Designing a minibinder for the UPF0235 protein FHS83_001546

The target is UPF0235 protein FHS83_001546, from Alphaproteobacteria.

Target sequence: MDETVTFHVRLTPKGGRDAVEGWETASDGSRHVKARVRAVPEDGKANAALVQLLAKTLGVPKSAIEIVAGATARLKRIEARGENLRARLEAL

Starting binder: GDGDDDDDDRRELREIILTMQAFLEDPLHYYRLIRNQGATPALIADLEEAKREAIEIADEYLAETKNPNARRYLERYKRYVEAIGQ

This is the structural model for those sequences.
């Protein structure tokens, strides 16, 4: 069944590797996925790397991943579409 | 002078500034929370971790770059971050 899920990612650019590092609870109690990419923020490079990383991790095409808020911030809101995505997100 | 080296230095400096601004978000966020809500051990720890992260990336750039303007910016950046919450 195709699902649309929305979640937050806190991205570390220039992070030495491209990796999804699991869920983290922020000081205010909110939850986000930690991710890092080698790419720097300039010219959308880090955002492009993040979309590719998330698509690979969640098993969906890049076109199924969208940064819907926070394009210029480390904390971003992501929308993803695909089968069984909520379960896959919970397993990170 | 004018030419490829100056353009490379300007591009490098722009990349460094944009990257270091991204790493400044969390120290400033936690500092504002402390100012508005008061310090707790958790907020102090989060601020100090965010400052360490920013300093680490600045030091990584300082180990890589020979660009004098980038080095000056990074040294000022580190002093600024170290002073947050002092």
């Amino acid at each position: 069944m195709d699902e649309t899920v929305t979640f937050h990612v806190r991205l570390t650019p220039k992070g030495g590797r491209d990796a999804v590092e699991g869920w983290e609870t922020a000081s205010d109690g909110s939850r986000h996925v930690k991710a890092r990419v080698r790419a720097v923020p300039e010219d959308g490079k880090a955002n492009a790397a993040l979309v590719q990383l998330l698509a690979k991790t969640l098993g969906v095409p890049k076109s199924a991943i969208e940064i819907v808020a926070g394009a210029t911030a480390r904390l971003k809101r992501i929308e993803a579409r695909g089968e069984n995505l909520r379960a896959r997100l919970e397993a990170l | 002078g004018d030419g490829d080296d100056d353009d490379d230095d300007r591009r490098e400096l722009r990349e460094i500034i944009l990257t270091m601004q991204a790493f400044l978000e969390d120290p400033l966020h936690y500092y504002r929370l402390i100012r508005n809500q008061g310090a707790t051990p958790a907020l102090i720890a989060d601020l100090e971790e965010a400052k360490r992260e920013a300093i680490e990336i600045a030091d990584e750039y300082l180990a890589e770059t020979k660009n004098p303007n980038a080095r000056r910016y990074l040294e000022r950046y580190k002093r600024y971050v170290e002073a947050i919450g002092q």

Every structure and binding outcome here is computed, and none is measured.

1. What happens when the binder takes two substitutions, tyrosine 30 to phenylalanine in helix 1 and glutamate 53 to isoleucine in helix 2? Prediction: The pair greatly destabilizes the complex relative to the starting design, our first reference, and leaves no reliable binding pose. Tyr30 only grazes the target's Ser27, whereas Glu53 forms salt bridges with the target's Arg10 and Arg74. Losing that charge is the likelier cause, though the two changes are not separated here.

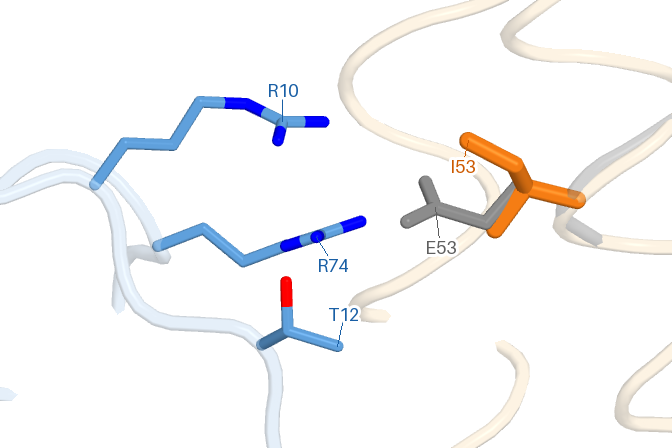
Glutamate 53 to isoleucine, overlaid on the earlier pose near the target's Arg10, Thr12 and Arg74, with the old side chain gray, the new one orange and target residues blue. Throughout, dashed lines are the polar contacts of just the one model drawn; some don't hold up in repeat predictions, and the text doesn't count them.

2. How about phenylalanine 23 to leucine with aspartate 26 to glycine, both in the binder's helix 1? Prediction: The complex is strongly destabilized, and its arrangement becomes uncertain. In the reference, Phe23 rests against the target's Thr12, Pro13 and Arg74, while Asp26 pairs with its Arg10. Either loss could matter, and glycine may also loosen the helix.

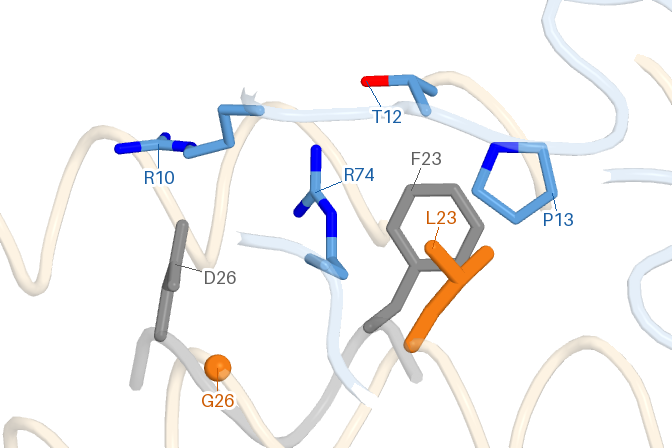
Phenylalanine 23 to leucine and aspartate 26 to glycine, with the target's Arg10, Thr12, Pro13 and Arg74.

3. What follows from glutamate 49 to lysine plus glutamate 60 to arginine, in the binder's helix 2? Prediction: Together they greatly stabilize the complex, and this mutant becomes the reference. Glu49 has no lasting partner, but Lys49 forms a salt bridge with the target's Glu24. Arg60 trades a salt bridge with the target's Lys14 for packing against that residue and a hydrogen bond to its backbone. These gains seem to outweigh new proximity to the target's positive Arg10 and Arg36, and some lost contacts at the binder's Thr19 and Glu25.

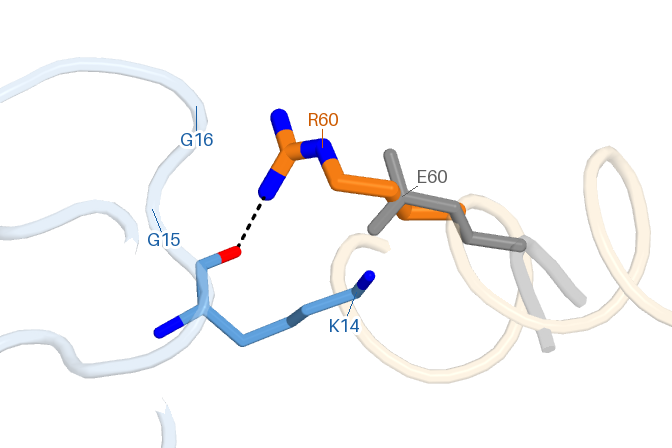
Glutamate 60 to arginine, with the target's Lys14, Gly15 and Gly16.

4. What does glutamate 64 to aspartate do in the binder's helix 2? Prediction: It sharply destabilizes the complex. Glu64 makes a salt bridge with the target's Lys14, while Asp64 holds no steady contact. The charge is the same, but a side chain one carbon shorter apparently cannot reach.

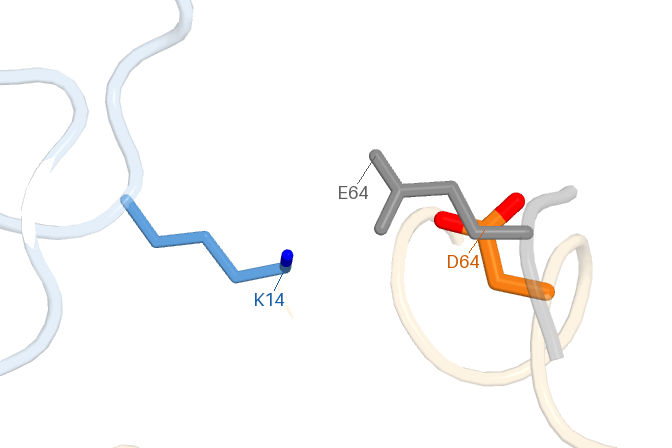
Glutamate 64 to aspartate, with the target's Lys14.

5. And tyrosine 30 to valine, in the binder's helix 1? Prediction: Stability is about the same, so the reference stays. Valine gives up a faint touch on the target's Ser27, suggesting that the ring contributes little. This also points toward position 53 as the trouble in the first mutant.

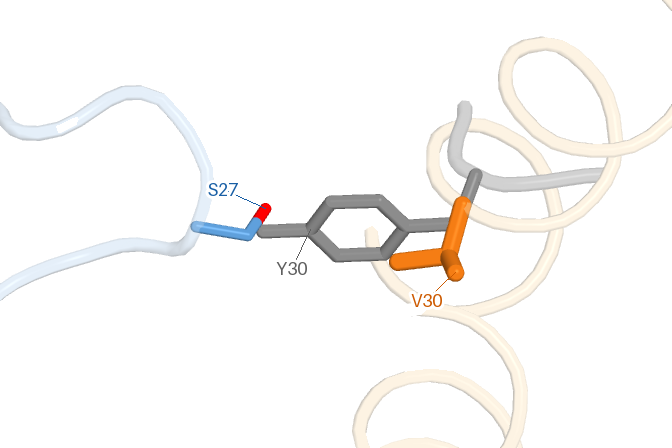
Tyrosine 30 to valine, with the target's Ser27.

6. How does leucine 18 to phenylalanine fare in the binder's helix 1? Prediction: The complex is neither stabilized nor destabilized appreciably, and leucine is kept. Leu18 lies against the target's Glu42, and the larger ring reaches Pro41 as well. An added contact need not bring a benefit.

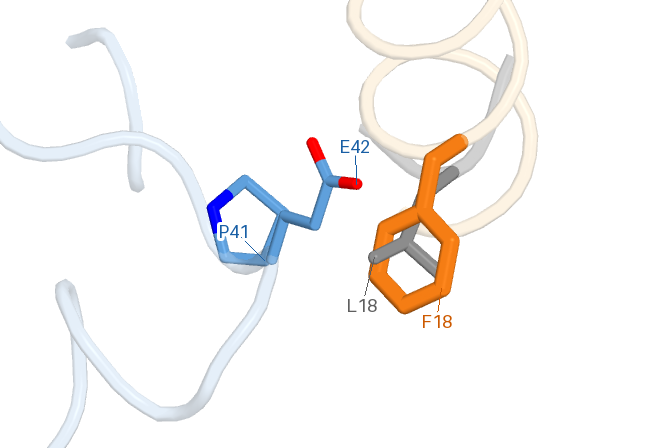
Leucine 18 to phenylalanine, with the target's Pro41 and Glu42.

7. What about phenylalanine 23 to isoleucine, in the binder's helix 1? Prediction: A large destabilization follows. Ile23 still meets the target's Pro13, and its backbone hydrogen-bonds to Arg74, but packing against Thr12 and Arg74 disappears. Salt bridges shift too, with the binder's Lys49 losing the target's Glu24 and its Glu53 exchanging Arg10 for Arg36. The broad, flat ring probably seats the helix in a way that a smaller, branched side chain cannot.

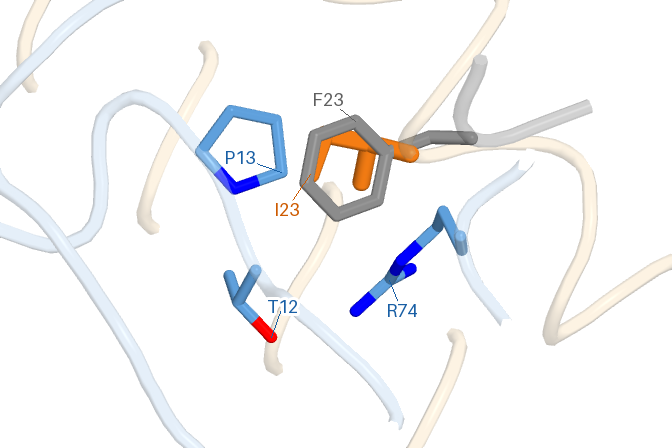
Phenylalanine 23 to isoleucine, with the target's Thr12, Pro13 and Arg74.

8. What is the effect of tyrosine 61 to phenylalanine in the binder's helix 2? Prediction: The substitution destabilizes the complex. Both rings lie against the target's Lys14. The missing hydroxyl evidently matters, but the contacts do not show why.

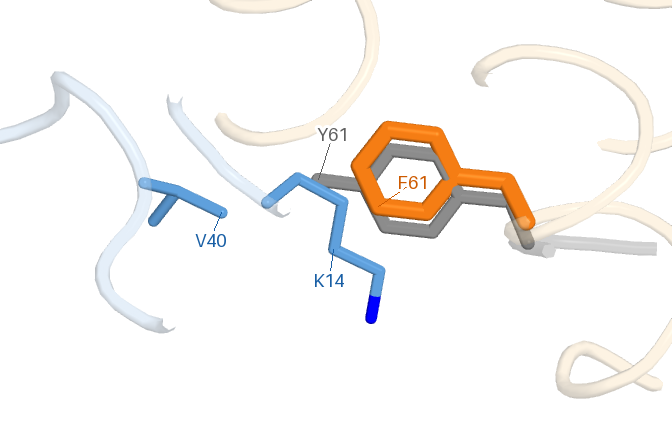
Tyrosine 61 to phenylalanine, with the target's Lys14 and Val40.

9. Where does glutamate 25 to serine, in the binder's helix 1, lead? Prediction: It destabilizes the complex severely, with no dependable pose. In the reference, Glu25 only brushes the target's Thr72, Ala73 and Arg74, too little to explain the result. Its attraction to a positive surface, or its greater tendency to form a helix, may contribute.

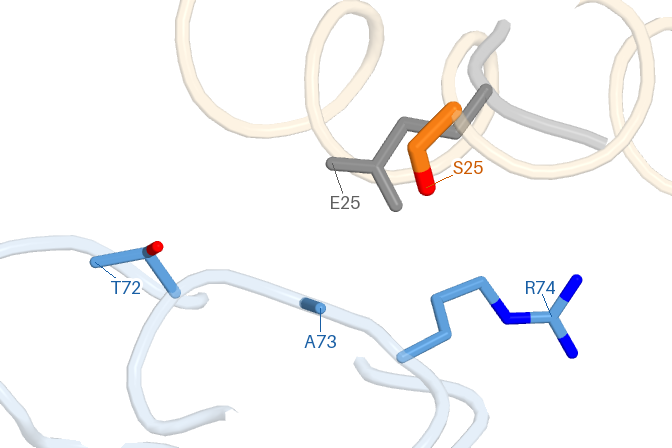
Glutamate 25 to serine, with the target's Thr72, Ala73 and Arg74.

10. How does the complex respond to tyrosine 61 to glutamine in the binder's helix 2? Prediction: It is greatly destabilized, and the binder cannot be placed with confidence. Glutamine is polar but offers no ring for the target's Lys14 to lie against. Since phenylalanine costs less, both ring and hydroxyl seem useful.

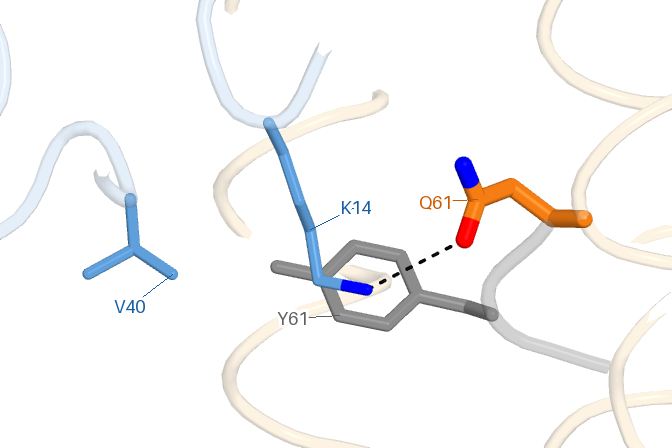
Tyrosine 61 to glutamine, with the target's Lys14 and Val40.

11. What comes of arginine 60 to asparagine in the binder's helix 2? Prediction: This mutant is strongly destabilized. Asn60 keeps neither the packing against the target's Lys14 nor the hydrogen bond to its backbone. It is probably too short to supply contacts on which this reference depends.

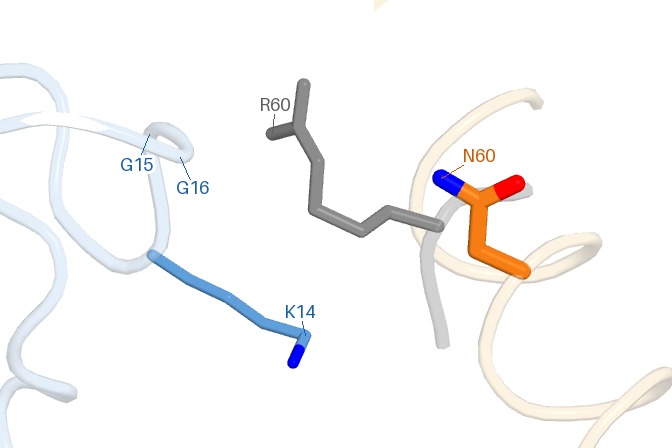
Arginine 60 to asparagine, with the target's Lys14, Gly15 and Gly16.

12. What does glutamate 15 to glutamine bring to the binder's helix 1? Prediction: It destabilizes the complex by a wide margin. Gln15 still packs against the target's Val40, and it replaces a like-charge encounter with the target's Glu42 by a hydrogen bond. That looks favorable locally, so the contacts leave the outcome unexplained.

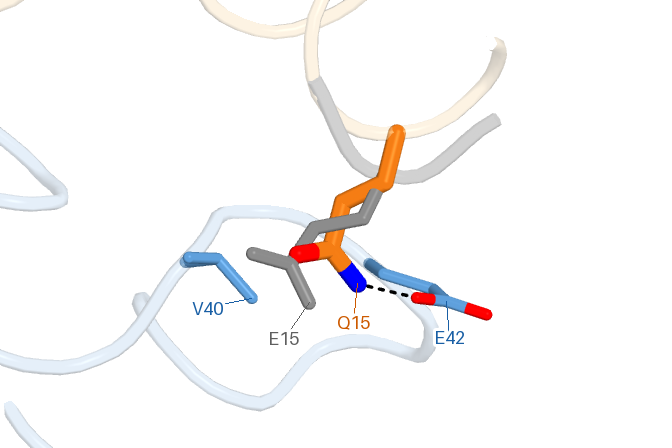
Glutamate 15 to glutamine, with the target's Val40 and Glu42.

13. What if the substitution is alanine 22 to tyrosine, in the binder's helix 1? Prediction: The complex is stabilized, and this mutant is the new reference. Ala22 scarcely reaches the target's Arg74. Tyr22 nestles against the target's Pro13, Pro41, Thr72, Ala73 and Arg74, and hydrogen-bonds to the backbone of Ala73. It appears to fill unused space between several loops.

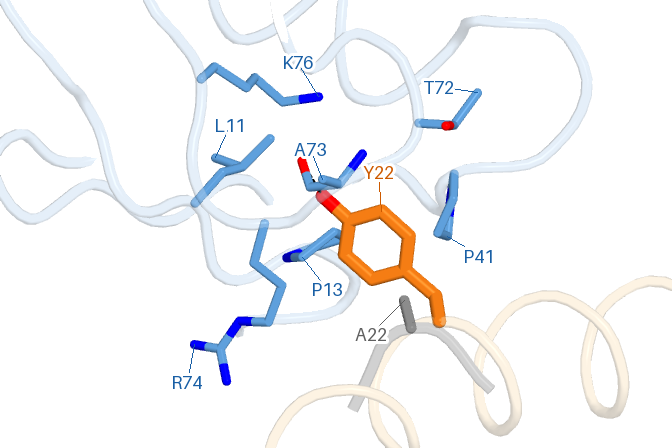
Alanine 22 to tyrosine, with the target's Leu11, Pro13, Pro41, Thr72, Ala73, Arg74 and Lys76.

14. How does arginine 60 to glutamate, restoring the original residue in the binder's helix 2, turn out? Prediction: The reversal greatly destabilizes the complex. Glu60 makes only glancing contact with the target's Lys14, without its earlier salt bridge. The binder's Lys49 also loses the target's Glu24, and its Tyr22 loses Thr72. Opposite charges alone do not guarantee a good fit.

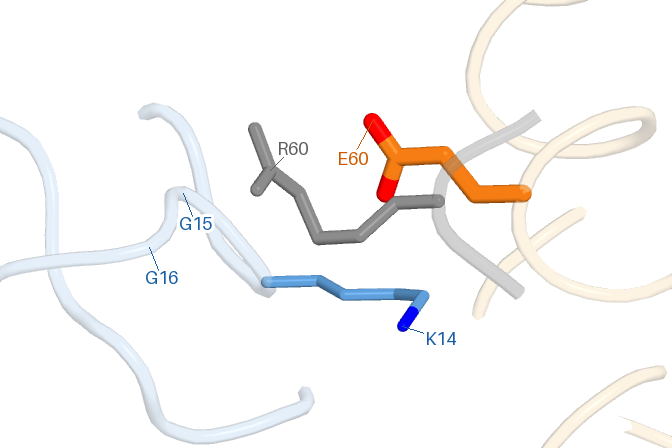
Arginine 60 to glutamate, with the target's Lys14, Gly15 and Gly16.

15. What happens with aspartate 26 to arginine in the binder's helix 1? Prediction: The result is a strong destabilization. Asp26 forms a salt bridge with the target's Arg10, whereas Arg26 presses a positive charge against both Arg10 and Arg74. Repulsion likely outweighs the added packing.

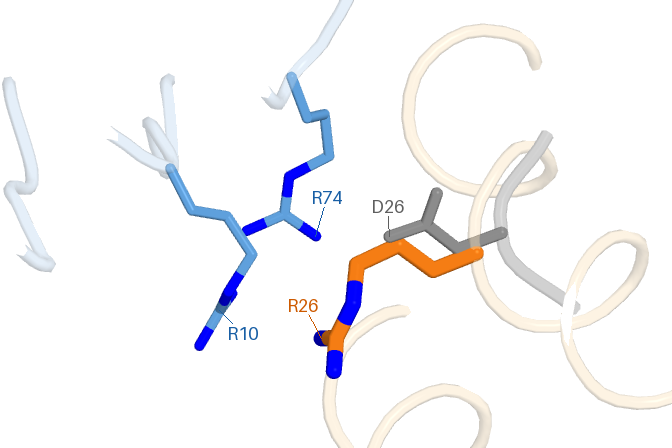
Aspartate 26 to arginine, with the target's Arg10 and Arg74.

16. And glutamate 53 to glutamine, in the binder's helix 2? Prediction: The complex is heavily destabilized, and no trustworthy pose emerges. Glutamine has nearly the same shape but cannot form salt bridges with the target's Arg10 and Arg74. The charge itself therefore seems essential, in agreement with the first mutant.

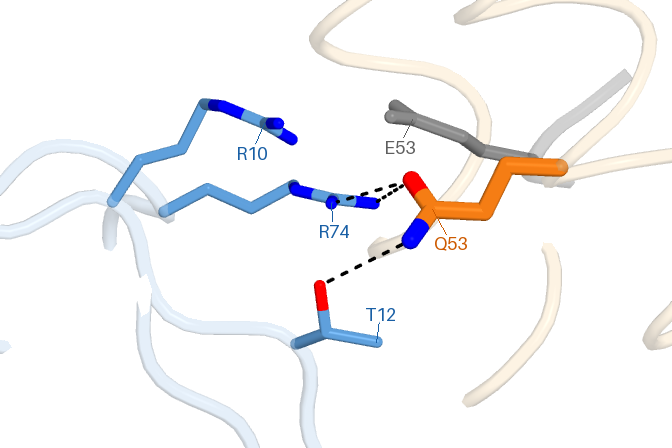
Glutamate 53 to glutamine, with the target's Arg10, Thr12 and Arg74.

17. What does aspartate 26 to glutamate do in the binder's helix 1? Prediction: It stabilizes the complex and is carried into a new reference. Asp26 pairs with the target's Arg10 alone, while Glu26 packs against and forms salt bridges with both Arg10 and Arg74. The extra carbon seems to give the needed reach. The binder's Ala42 also comes to rest on the target's Ser27.

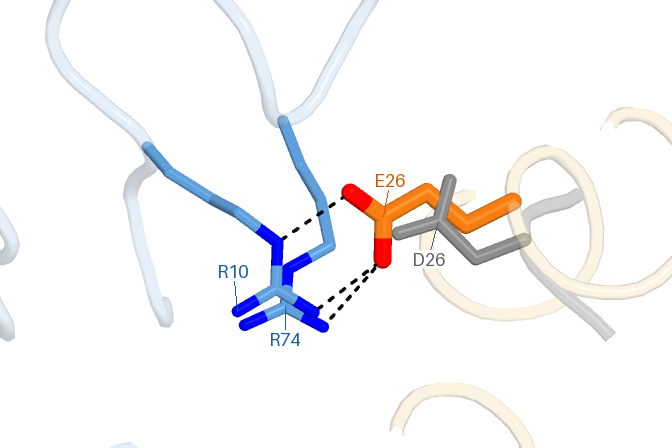
Aspartate 26 to glutamate, with the target's Arg10 and Arg74.

18. How does arginine 60 to asparagine, in the binder's helix 2, fare against this reference? Prediction: Stability is essentially unchanged, and arginine stays. Asn60 loses the contacts with the target's Lys14, just as in mutant 11. Perhaps the binder's Tyr22 and Glu26 now anchor it well enough to absorb the loss. A substitution's effect can depend on the rest of the design.

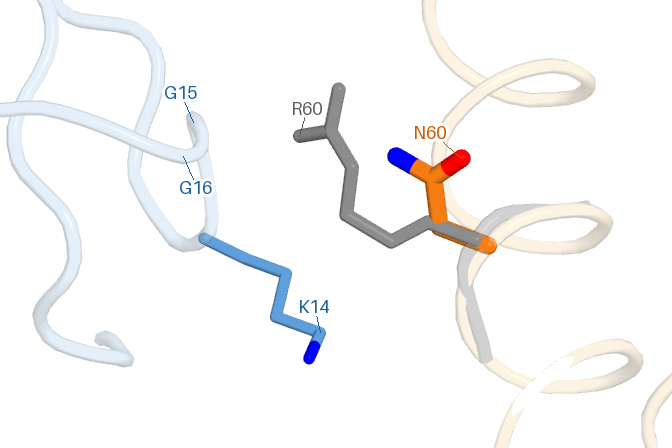
Arginine 60 to asparagine, with the target's Lys14, Gly15 and Gly16.

The best design is mutant 17, which carries Tyr22, Glu26, Lys49 and Arg60. Its modelled interface is confident, and it is predicted to form a far more stable complex than the starting binder.

Final binder: GDGDDDDDDRRELREIILTMQYFLEEPLHYYRLIRNQGATPALIADLEKAKREAIEIADRYLAETKNPNARRYLERYKRYVEAIGQ

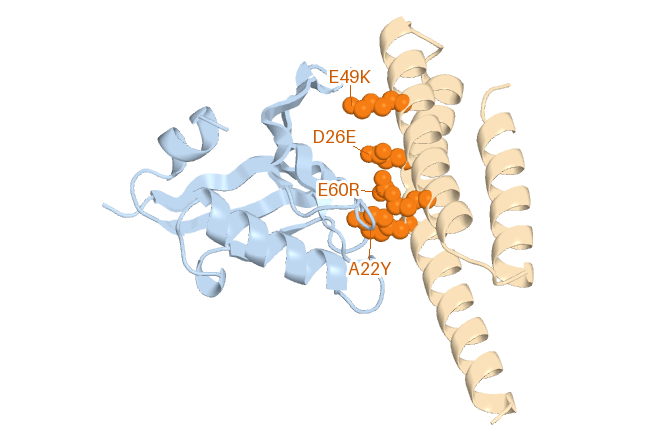
The final complex, with the target pale blue, the binder pale orange and side chains that differ from the start as orange spheres.

The predictions favor glutamates at binder positions 26 and 53, facing the target's Arg10 and Arg74. Beside them, they favor aromatic rings, with Tyr22 among the target's loops and Phe23 against its Thr12, Pro13 and Arg74. Around the target's Lys14, they prefer the binder's Tyr61 for packing and Glu64 for a salt bridge. The binder's Arg60 suits that site too, although asparagine is tolerated once Tyr22 and Glu26 are present. Its Lys49 pairs with the target's Glu24 but is never tested alone.

The predictions disfavor neutralizing binder position 53, placing a positive charge at 26, shortening 64, replacing the rings at 23 or 61, and returning 60 to glutamate. They also favor keeping the binder's Glu15 and Glu25, for reasons the contacts leave unclear. Binder positions 18 and 30 appear more forgiving.